Designing a minibinder for a Nitrospirota STAS domain

An exposed β-strand poses an awkward chemical problem. Its backbone amides and carbonyls already hydrogen-bond to water, so a binder has to offer them well-aligned partners while also fitting the side chains around them. Here the strand belongs to a STAS domain-containing protein from Nitrospirota. It carries polar and charged side chains and lies beside a helical patch with some nonpolar surface.

Target sequence: MLKITTETDPGRTRITLEGKLAGPWVNELARCWQAAAAQSPNSVQVNLASVTFIDEEGKALLMEMYRSGVELVANGCMNRCVIEKIIASVEERKR

Starting binder, 85 residues: SNSSALPSKTISITMSDDPAVKAKAKRLNTSRQVSFVVPGSSSKSELKSYTREFLEDRGLSPSDVKRVKVYDPKTGKWRDLDLNQ

Structure prediction before any mutation:
């Protein structure tokens, strides 16, 4: 189960995730992101602070979002480590 | 086909343009537009309840809202939701 909340202001879109980014919920996040990008092509942020688990497809989606310019934020060691691994993977692939 | 919760519906709330509502929303740290997912099996009555609940949790009321829309993934379309019935 994943709770997805999207908040849009001029020049900013914030997506807040709570629960498990896994299984069919990965596709649900992708839909929310597509809608957010269509409504506001400005900066998009995803807050992972309340995410308790991310499966491999969830990590792949977050990498795609990061490559597209999405800011990923979290508190806590586990989610910060996941974000750092995503950033490293994207930066390595650039060359 | 598996879970009545998925694929989910999305409720989108747009706050009123009234300056008093804008000031209220800023004071309550509520964005101009907010959306959230709900079970795909949600009935019209349940969609209204989720929306009212969301507003109440944030100290808002239906009178603060300009528009509520619901995205249904089965049709791929947004439809208006009238909170006043």
């Amino acid at each position: 189960m994943l709770k997805i909340t999207t908040e849009t202001d001029p020049g900013r879109t914030r997506i807040t995730l709570e629960g498990k980014l896994a299984g069919p919920w990965v596709n649900e996040l992708a839909r929310c992101w597509q809608a957010a990008a269509a409504q506001s092509p400005n900066s998009v942020q995803v807050n992972l602070a309340s995410v308790t688990f991310i499966d491999e497809e969830g990590k792949a989606l977050l990498m795609e979002m990061y490559r597209s310019g999405v800011e990923l934020v979290a508190n806590g060691c586990m989610n910060r480590c996941v974000i750092e691994k995503i950033i490293a993977s994207v930066e390595e692939r650039k060359r | 086909s598996n879970s009545s919760a998925l694929p989910s519906k999305t409720i989108s709330i747009t706050m009123s343009d009234d300056p008093a509502v804008k000031a209220k929303a800023k004071r309550l740290n509520t964005s101009r537009q907010v959306s959230f997912v709900v079970p795909g099996s949600s009935s019209k009555s349940e969609l209204k309840s989720y929306t009212r609940e969301f507003l109440e949790d944030r100290g808002l009321s239906p009178s603060d809202v300009k528009r509520v829309k619901v995205y249904d993934p089965k049709t791929g379309k947004w439809r208006d939701l009238d909170l006043n019935q």

The structures and all effects on binding below are computational predictions, not measured results.

At the start, the binder's second strand pairs with the target's strand, with binder Q33, S35 and V37 making backbone hydrogen bonds to target T8, T6 and I4. In the loop just before it, binder S31 hydrogen-bonds to target D9 and R14. Near the binder's N-terminus, L6 rests against the target's helical P24, W25 and E28, and S8 hydrogen-bonds to that same E28. Every replacement is in the binder, and each variant is built on and compared with the template, meaning the best design so far.

Variant 1, with P7G, S31G and Q33R, is predicted to be a much worse binder than the template. Glycine has no hydroxyl, so loop position 31 gives up its bonds to target D9 and R14 and makes a backbone bond to E7. Binder R33 keeps the strand pairing and reaches target Q39, and binder N29 picks up R14. Meanwhile binder S8 lets go of target E28, perhaps because the neighbouring glycine loosens its loop. The blame can't be divided among the three.

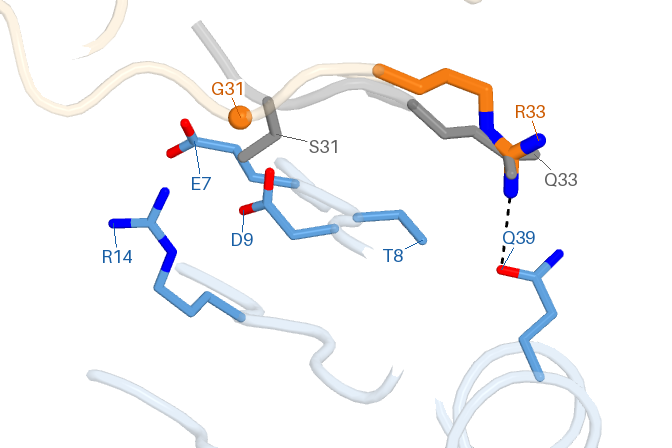
S31G and Q33R near target E7, T8, D9, R14 and Q39, with old side chains gray, new ones orange and target residues blue. Dashes in these pictures mark polar contacts in a single prediction; the text goes by what most predictions agree on, which may be fewer bonds.

A note on S35A with F36V: the pair is predicted to weaken affinity greatly. Both sit in the pairing strand, where S35 bonds to the backbone of target T6 and F36 leans on target T5. The replacements remove a hydroxyl and an aromatic ring, but the model finds no reliable placement for this variant, so there are no new contacts to inspect.

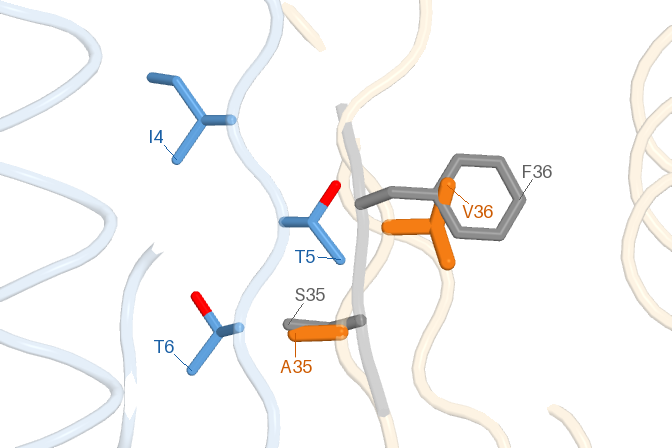
S35A and F36V laid onto the template's pose, beside target I4, T5 and T6.

What P7L, S35Y and R58N do, basically, is cut predicted binding sharply. Binder P7 only grazes target E28, and R58, on the second helix, grazes T5 and E7. Tyrosine puts a large ring in the middle of the paired strand, which may crowd it, though the docking is too uncertain to show that.

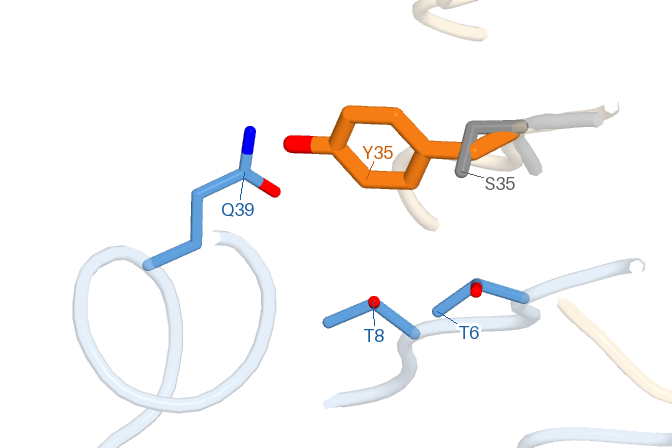
S35Y laid onto the template's pose, with target T6, T8 and Q39.

The short version for L6Y, S31Y and R32Q: much worse predicted binding. These alter both the leucine on the target's helix and the loop that bonds to target D9 and R14. A tyrosine could hardly put its hydroxyl where the short S31 does, but with no dependable complex, that is only one candidate explanation.

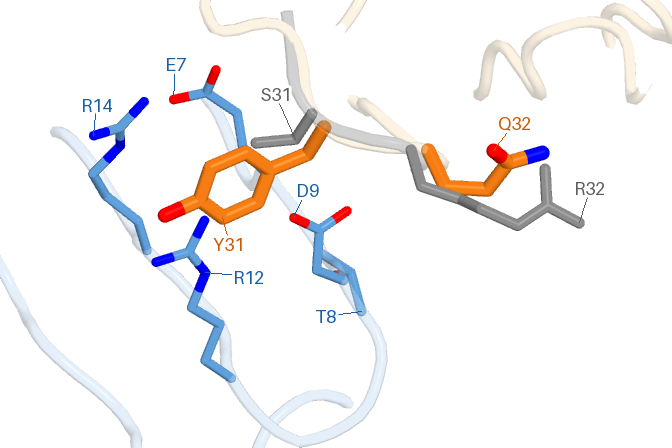
S31Y and R32Q near target E7, D9, R12 and R14.

Q33S plus V37W is expected to make a far poorer binder. These positions pair with target T8 and I4 at opposite ends of the strand, and V37 also lies against the I4 side chain. A rigid indole may be too much for that spot, although the model cannot settle on a binding mode and the serine could contribute too.

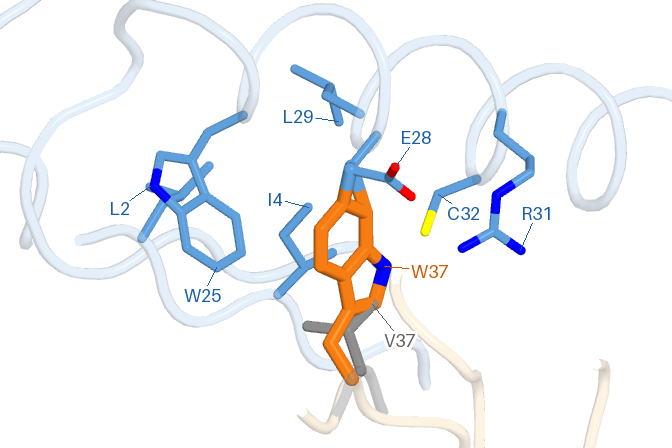
V37W among target I4, W25, E28, R31 and C32.

As for R32I, it weakens predicted affinity. The loop's backbone bond to target D9 survives, and there is even new packing, of binder S31 on target T8 and binder V37 on target K3. However, binder S8 loses its backbone bond to target E28. Removing a positive charge near the acidic D9 might matter, or β-branching might strain the loop; the contacts don't decide it.

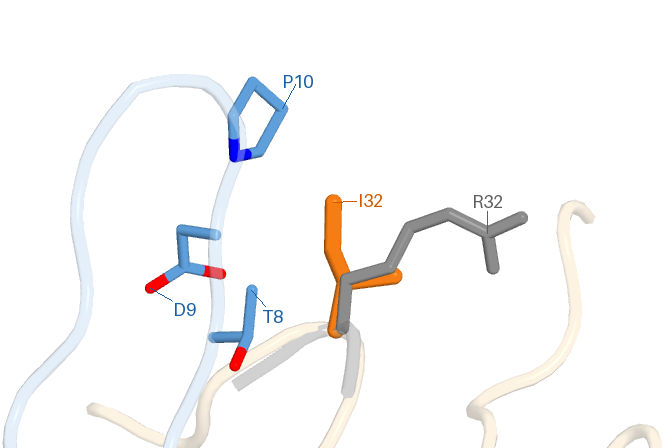
R32I beside target T8, D9 and P10.

L6A, S31K and F54L together are expected to reduce binding severely. Alanine offers little to the target's helical patch, lysine puts a long cation where a small hydroxyl meets target D9 and R14, and leucine replaces the ring that the binder's second helix sets on target T5. No convincing complex emerges to separate these effects.

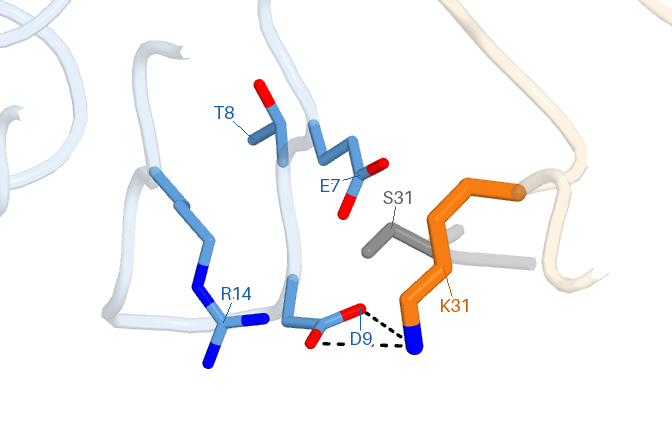
S31K near target E7, T8, D9 and R14.

For S31N with F54M, the predicted result is much weaker binding. Asparagine can donate and accept hydrogen bonds as serine does, but with a different reach and geometry, and methionine trades the ring on target T5 for a flexible chain. The binder's placement becomes uncertain, so neither can be singled out.

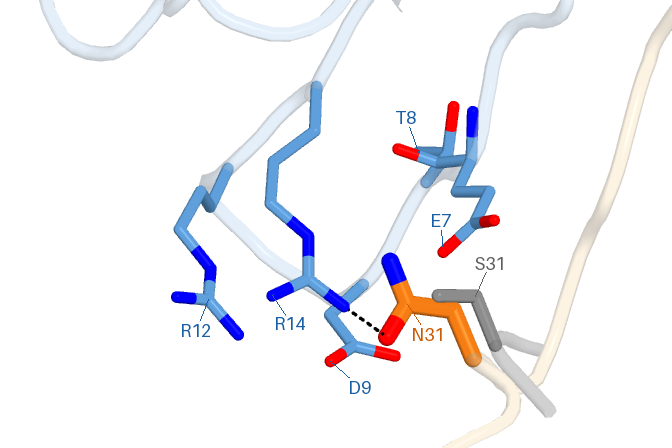
S31N near target E7, D9, R12 and R14.

Variant 9, S35K alone, is modelled as a much worse binder. The template's bond from this position to target T6 uses backbone atoms, which lysine also has, yet the model can no longer dock the binder with confidence. So the side chain matters. Since the alanine and tyrosine variants also fare badly, I suspect that the spot suits something both small and polar.

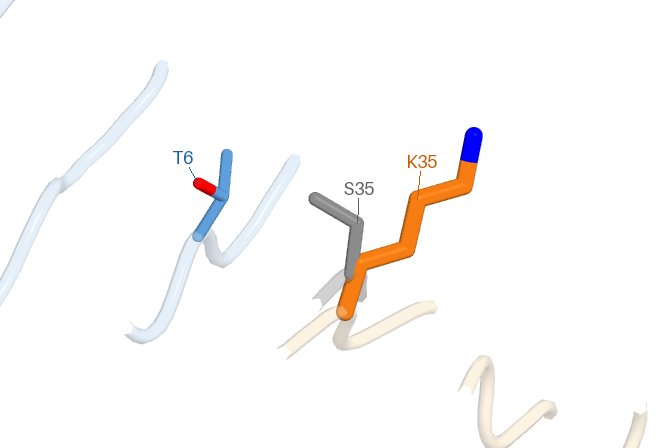
S35K opposite target T6.

Regarding S8K, R32K and S35M, predicted affinity falls steeply. Lysine at 8 might look like a partner for target E28, but it removes the serine that already bonds there. R32K keeps the charge near target D9, while S35M again removes the hydroxyl opposite T6. There is no trustworthy pose, and the change at 35 could be enough to account for that.

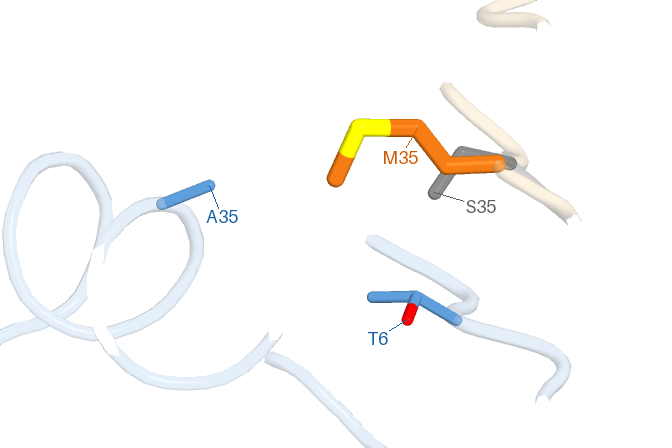
S35M with the target's T6 and A35.

What F54S does, basically, is leave predicted binding about as it was. Serine makes no steady contact where the ring lay on target T5, and binder S8 loses its backbone bond to target E28. Apparently this ring contributes little, which points toward the S31 replacements in the earlier variants that changed both positions. The template is unchanged.

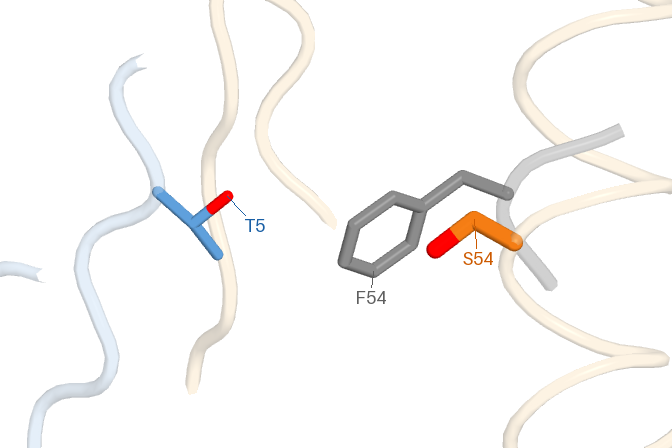
F54S beside target T5.

In short, F36P likely makes no real difference. Packing on target T5 dwindles to a light touch on I4 and T5. Proline lacks a backbone NH and usually disrupts strands, but the pairing with the target runs through binder 33, 35 and 37, which may explain the tolerance. It also suggests that losing the ring was not the main trouble in S35A with F36V.

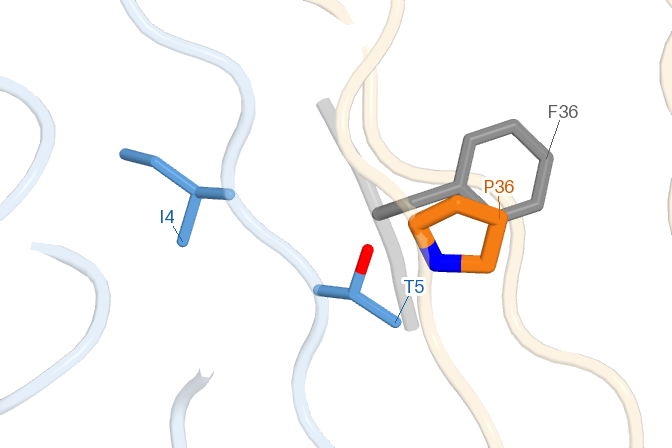
F36P next to target I4 and T5.

L6I with P7I is probably a neutral change. I6 leaves the target's P24, W25 and E28, and I7 takes over that packing, while binder S8 loses its backbone bond to E28. The patch seems to accept a hydrophobic group from either loop position. With no gain, the starting design remains the template.

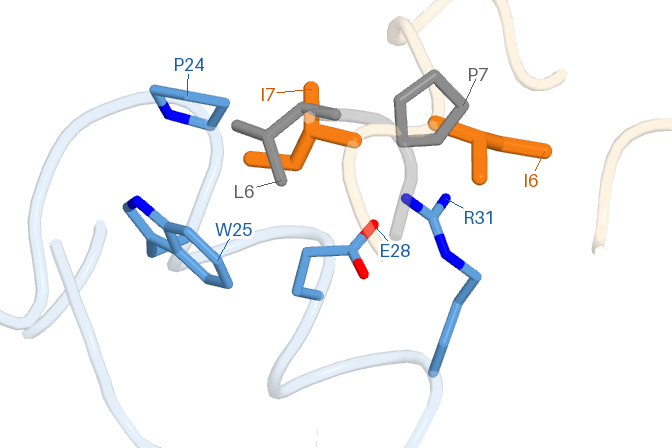
L6I and P7I by target P24, W25, E28 and R31.

A note on V37Q: it improves predicted affinity. Glutamine keeps the backbone bond and the packing with target I4, and it also reaches C32 on the target's helix. Its longer, unbranched stem plausibly bridges strand and helix better than valine can, without the bulk of tryptophan. V37Q goes into the template.

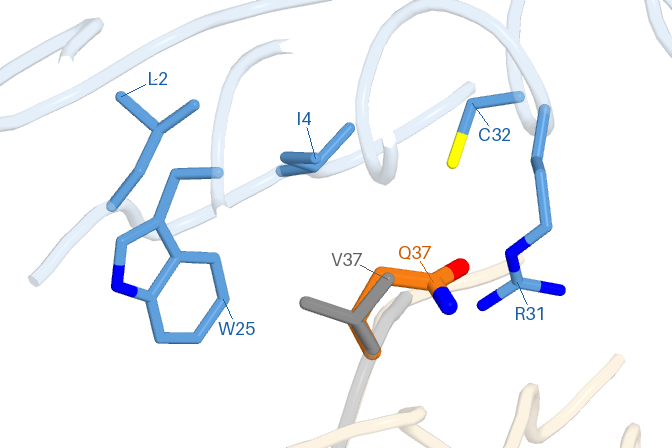
V37Q among target I4, W25, R31 and C32.

What L6F, T30Y and Q33R do is boost predicted binding. F6 covers the same target P24, W25 and E28 as leucine, and an aromatic face may fit proline and tryptophan better. Binder R33 keeps its backbone pairing with target T8, loop position 30 has no steady target contact before or after, and binder S8 sheds bonds it had made to target R31. The credit can't be assigned, but Q33R, also present in variant 1, is evidently acceptable in this company. All three are carried forward.

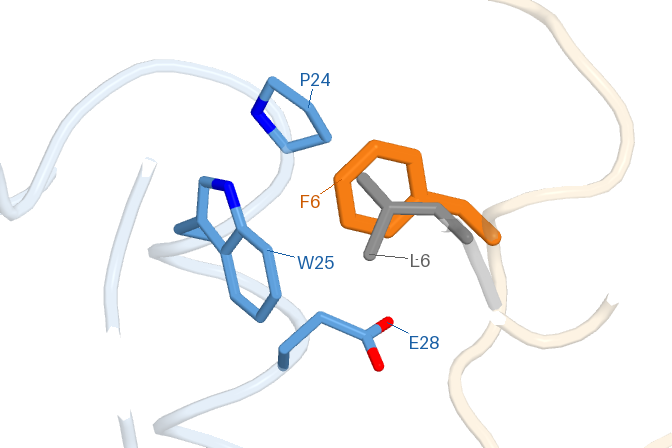
L6F against target P24, W25 and E28.

The short version for S8Y, R32Y and Q37R: binding is predicted to be far weaker. The serine bonded to target E28 becomes a bulky ring, as does an arginine that now only brushes target T8 and D9. Arginine at 37 brings extra length and charge to the spot by target I4 and C32, where the target's R31 might repel it. That is conjecture, as no reliable complex forms.

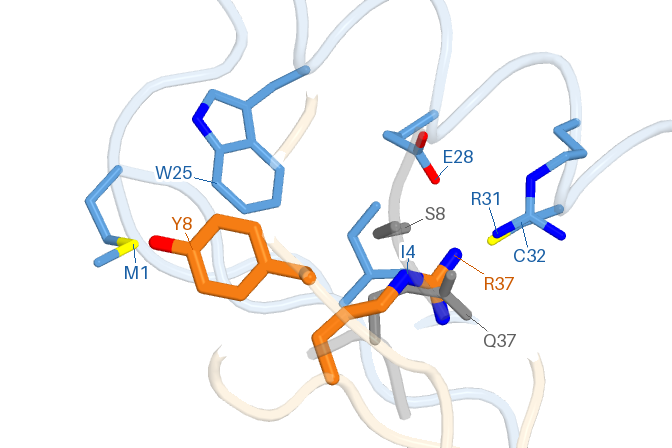
Q37R and S8Y near target I4, W25, E28, R31 and C32.

N29S, R32L and R33E are expected to give a much worse binder. Binder N29 and R32 touch the target only lightly, and R33 pairs with target T8. Removing both arginines and adding a carboxylate makes this stretch more negative near target E7 and D9. Repulsion is a reasonable inference, though the model offers no firm pose to check it against.

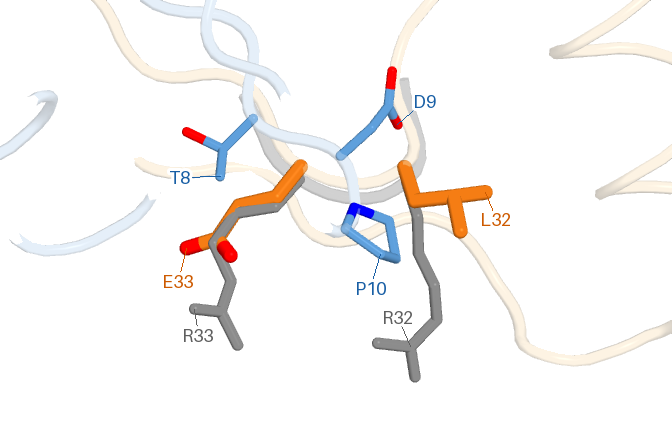
R33E and R32L beside target T8, D9 and P10.

As for A25L with V34M, the pair raises predicted affinity. Position 25, on the binder's first helix, has no steady target contact either way. In the strand, V34 packed against target E7, whereas M34 only skims T6 and E7. That E7 loses a salt bridge to binder R58 and gains hydrogen bonds to binder S31, including one to its backbone. The benefit may therefore be indirect, through a better-seated loop. Both replacements join the template.

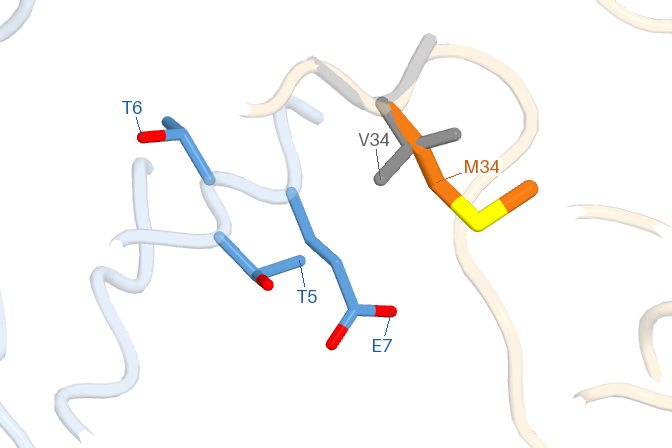
V34M alongside target T5, T6 and E7.

F6M is expected to reduce binding drastically. Methionine fails to stay on target P24, W25 and E28, and the binder also loses the S8 backbone bond to E28 and the packing of P73 on target R31. This single replacement shows how much the template depends on position 6. Greasiness alone seems insufficient, and a flexible chain presumably fits the patch less well than a ring or a compact branched group.

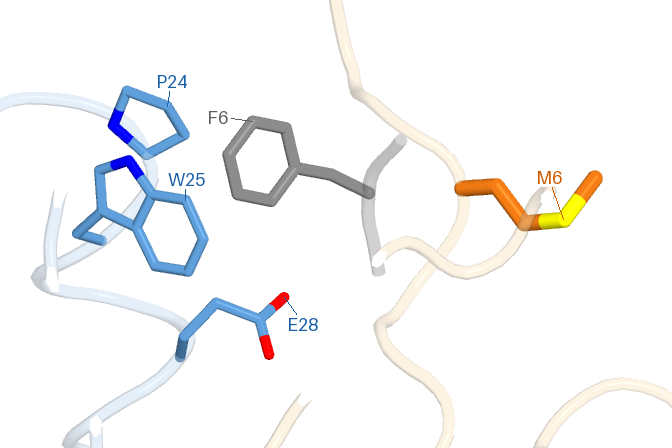
F6M by target P24, W25 and E28.

The best design overall carries L6F, A25L, T30Y, Q33R, V34M and V37Q. It is predicted to bind far better than the start, with a confidently modelled interface.

Final binder: SNSSAFPSKTISITMSDDPAVKAKLKRLNYSRRMSFQVPGSSSKSELKSYTREFLEDRGLSPSDVKRVKVYDPKTGKWRDLDLNQ

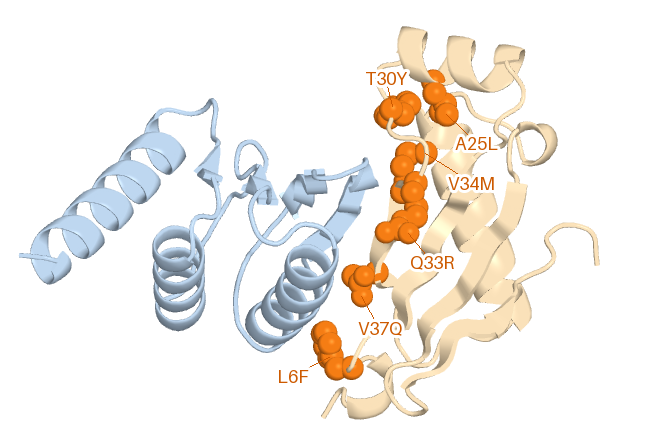
The whole final complex, with the target pale blue, the binder pale orange and side chains that differ from the start as orange spheres.

For this target, the predictions favor a strand paired through binder positions 33, 35 and 37, with a loop anchor on either side. Position 33 takes arginine, which also packs on target T8. Position 35 is best left as serine, and 37 suits glutamine, long enough to reach target C32 as well as I4. One anchor is the small hydroxyl of S31, bonded to target E7, D9 and R14. The other is a hydrophobic group on target P24, W25 and E28, with phenylalanine at 6 the best-supported choice, next to S8 bonding to E28. The rings at binder 36 and 54 appear dispensable.

The clearest things to avoid, each modelled alone, are lysine at 35, methionine at 6 and isoleucine at 32. Combined replacements give weaker evidence against changing S8 or S31, putting tryptophan or arginine at 37, and adding negative charge near the target's E7 and D9.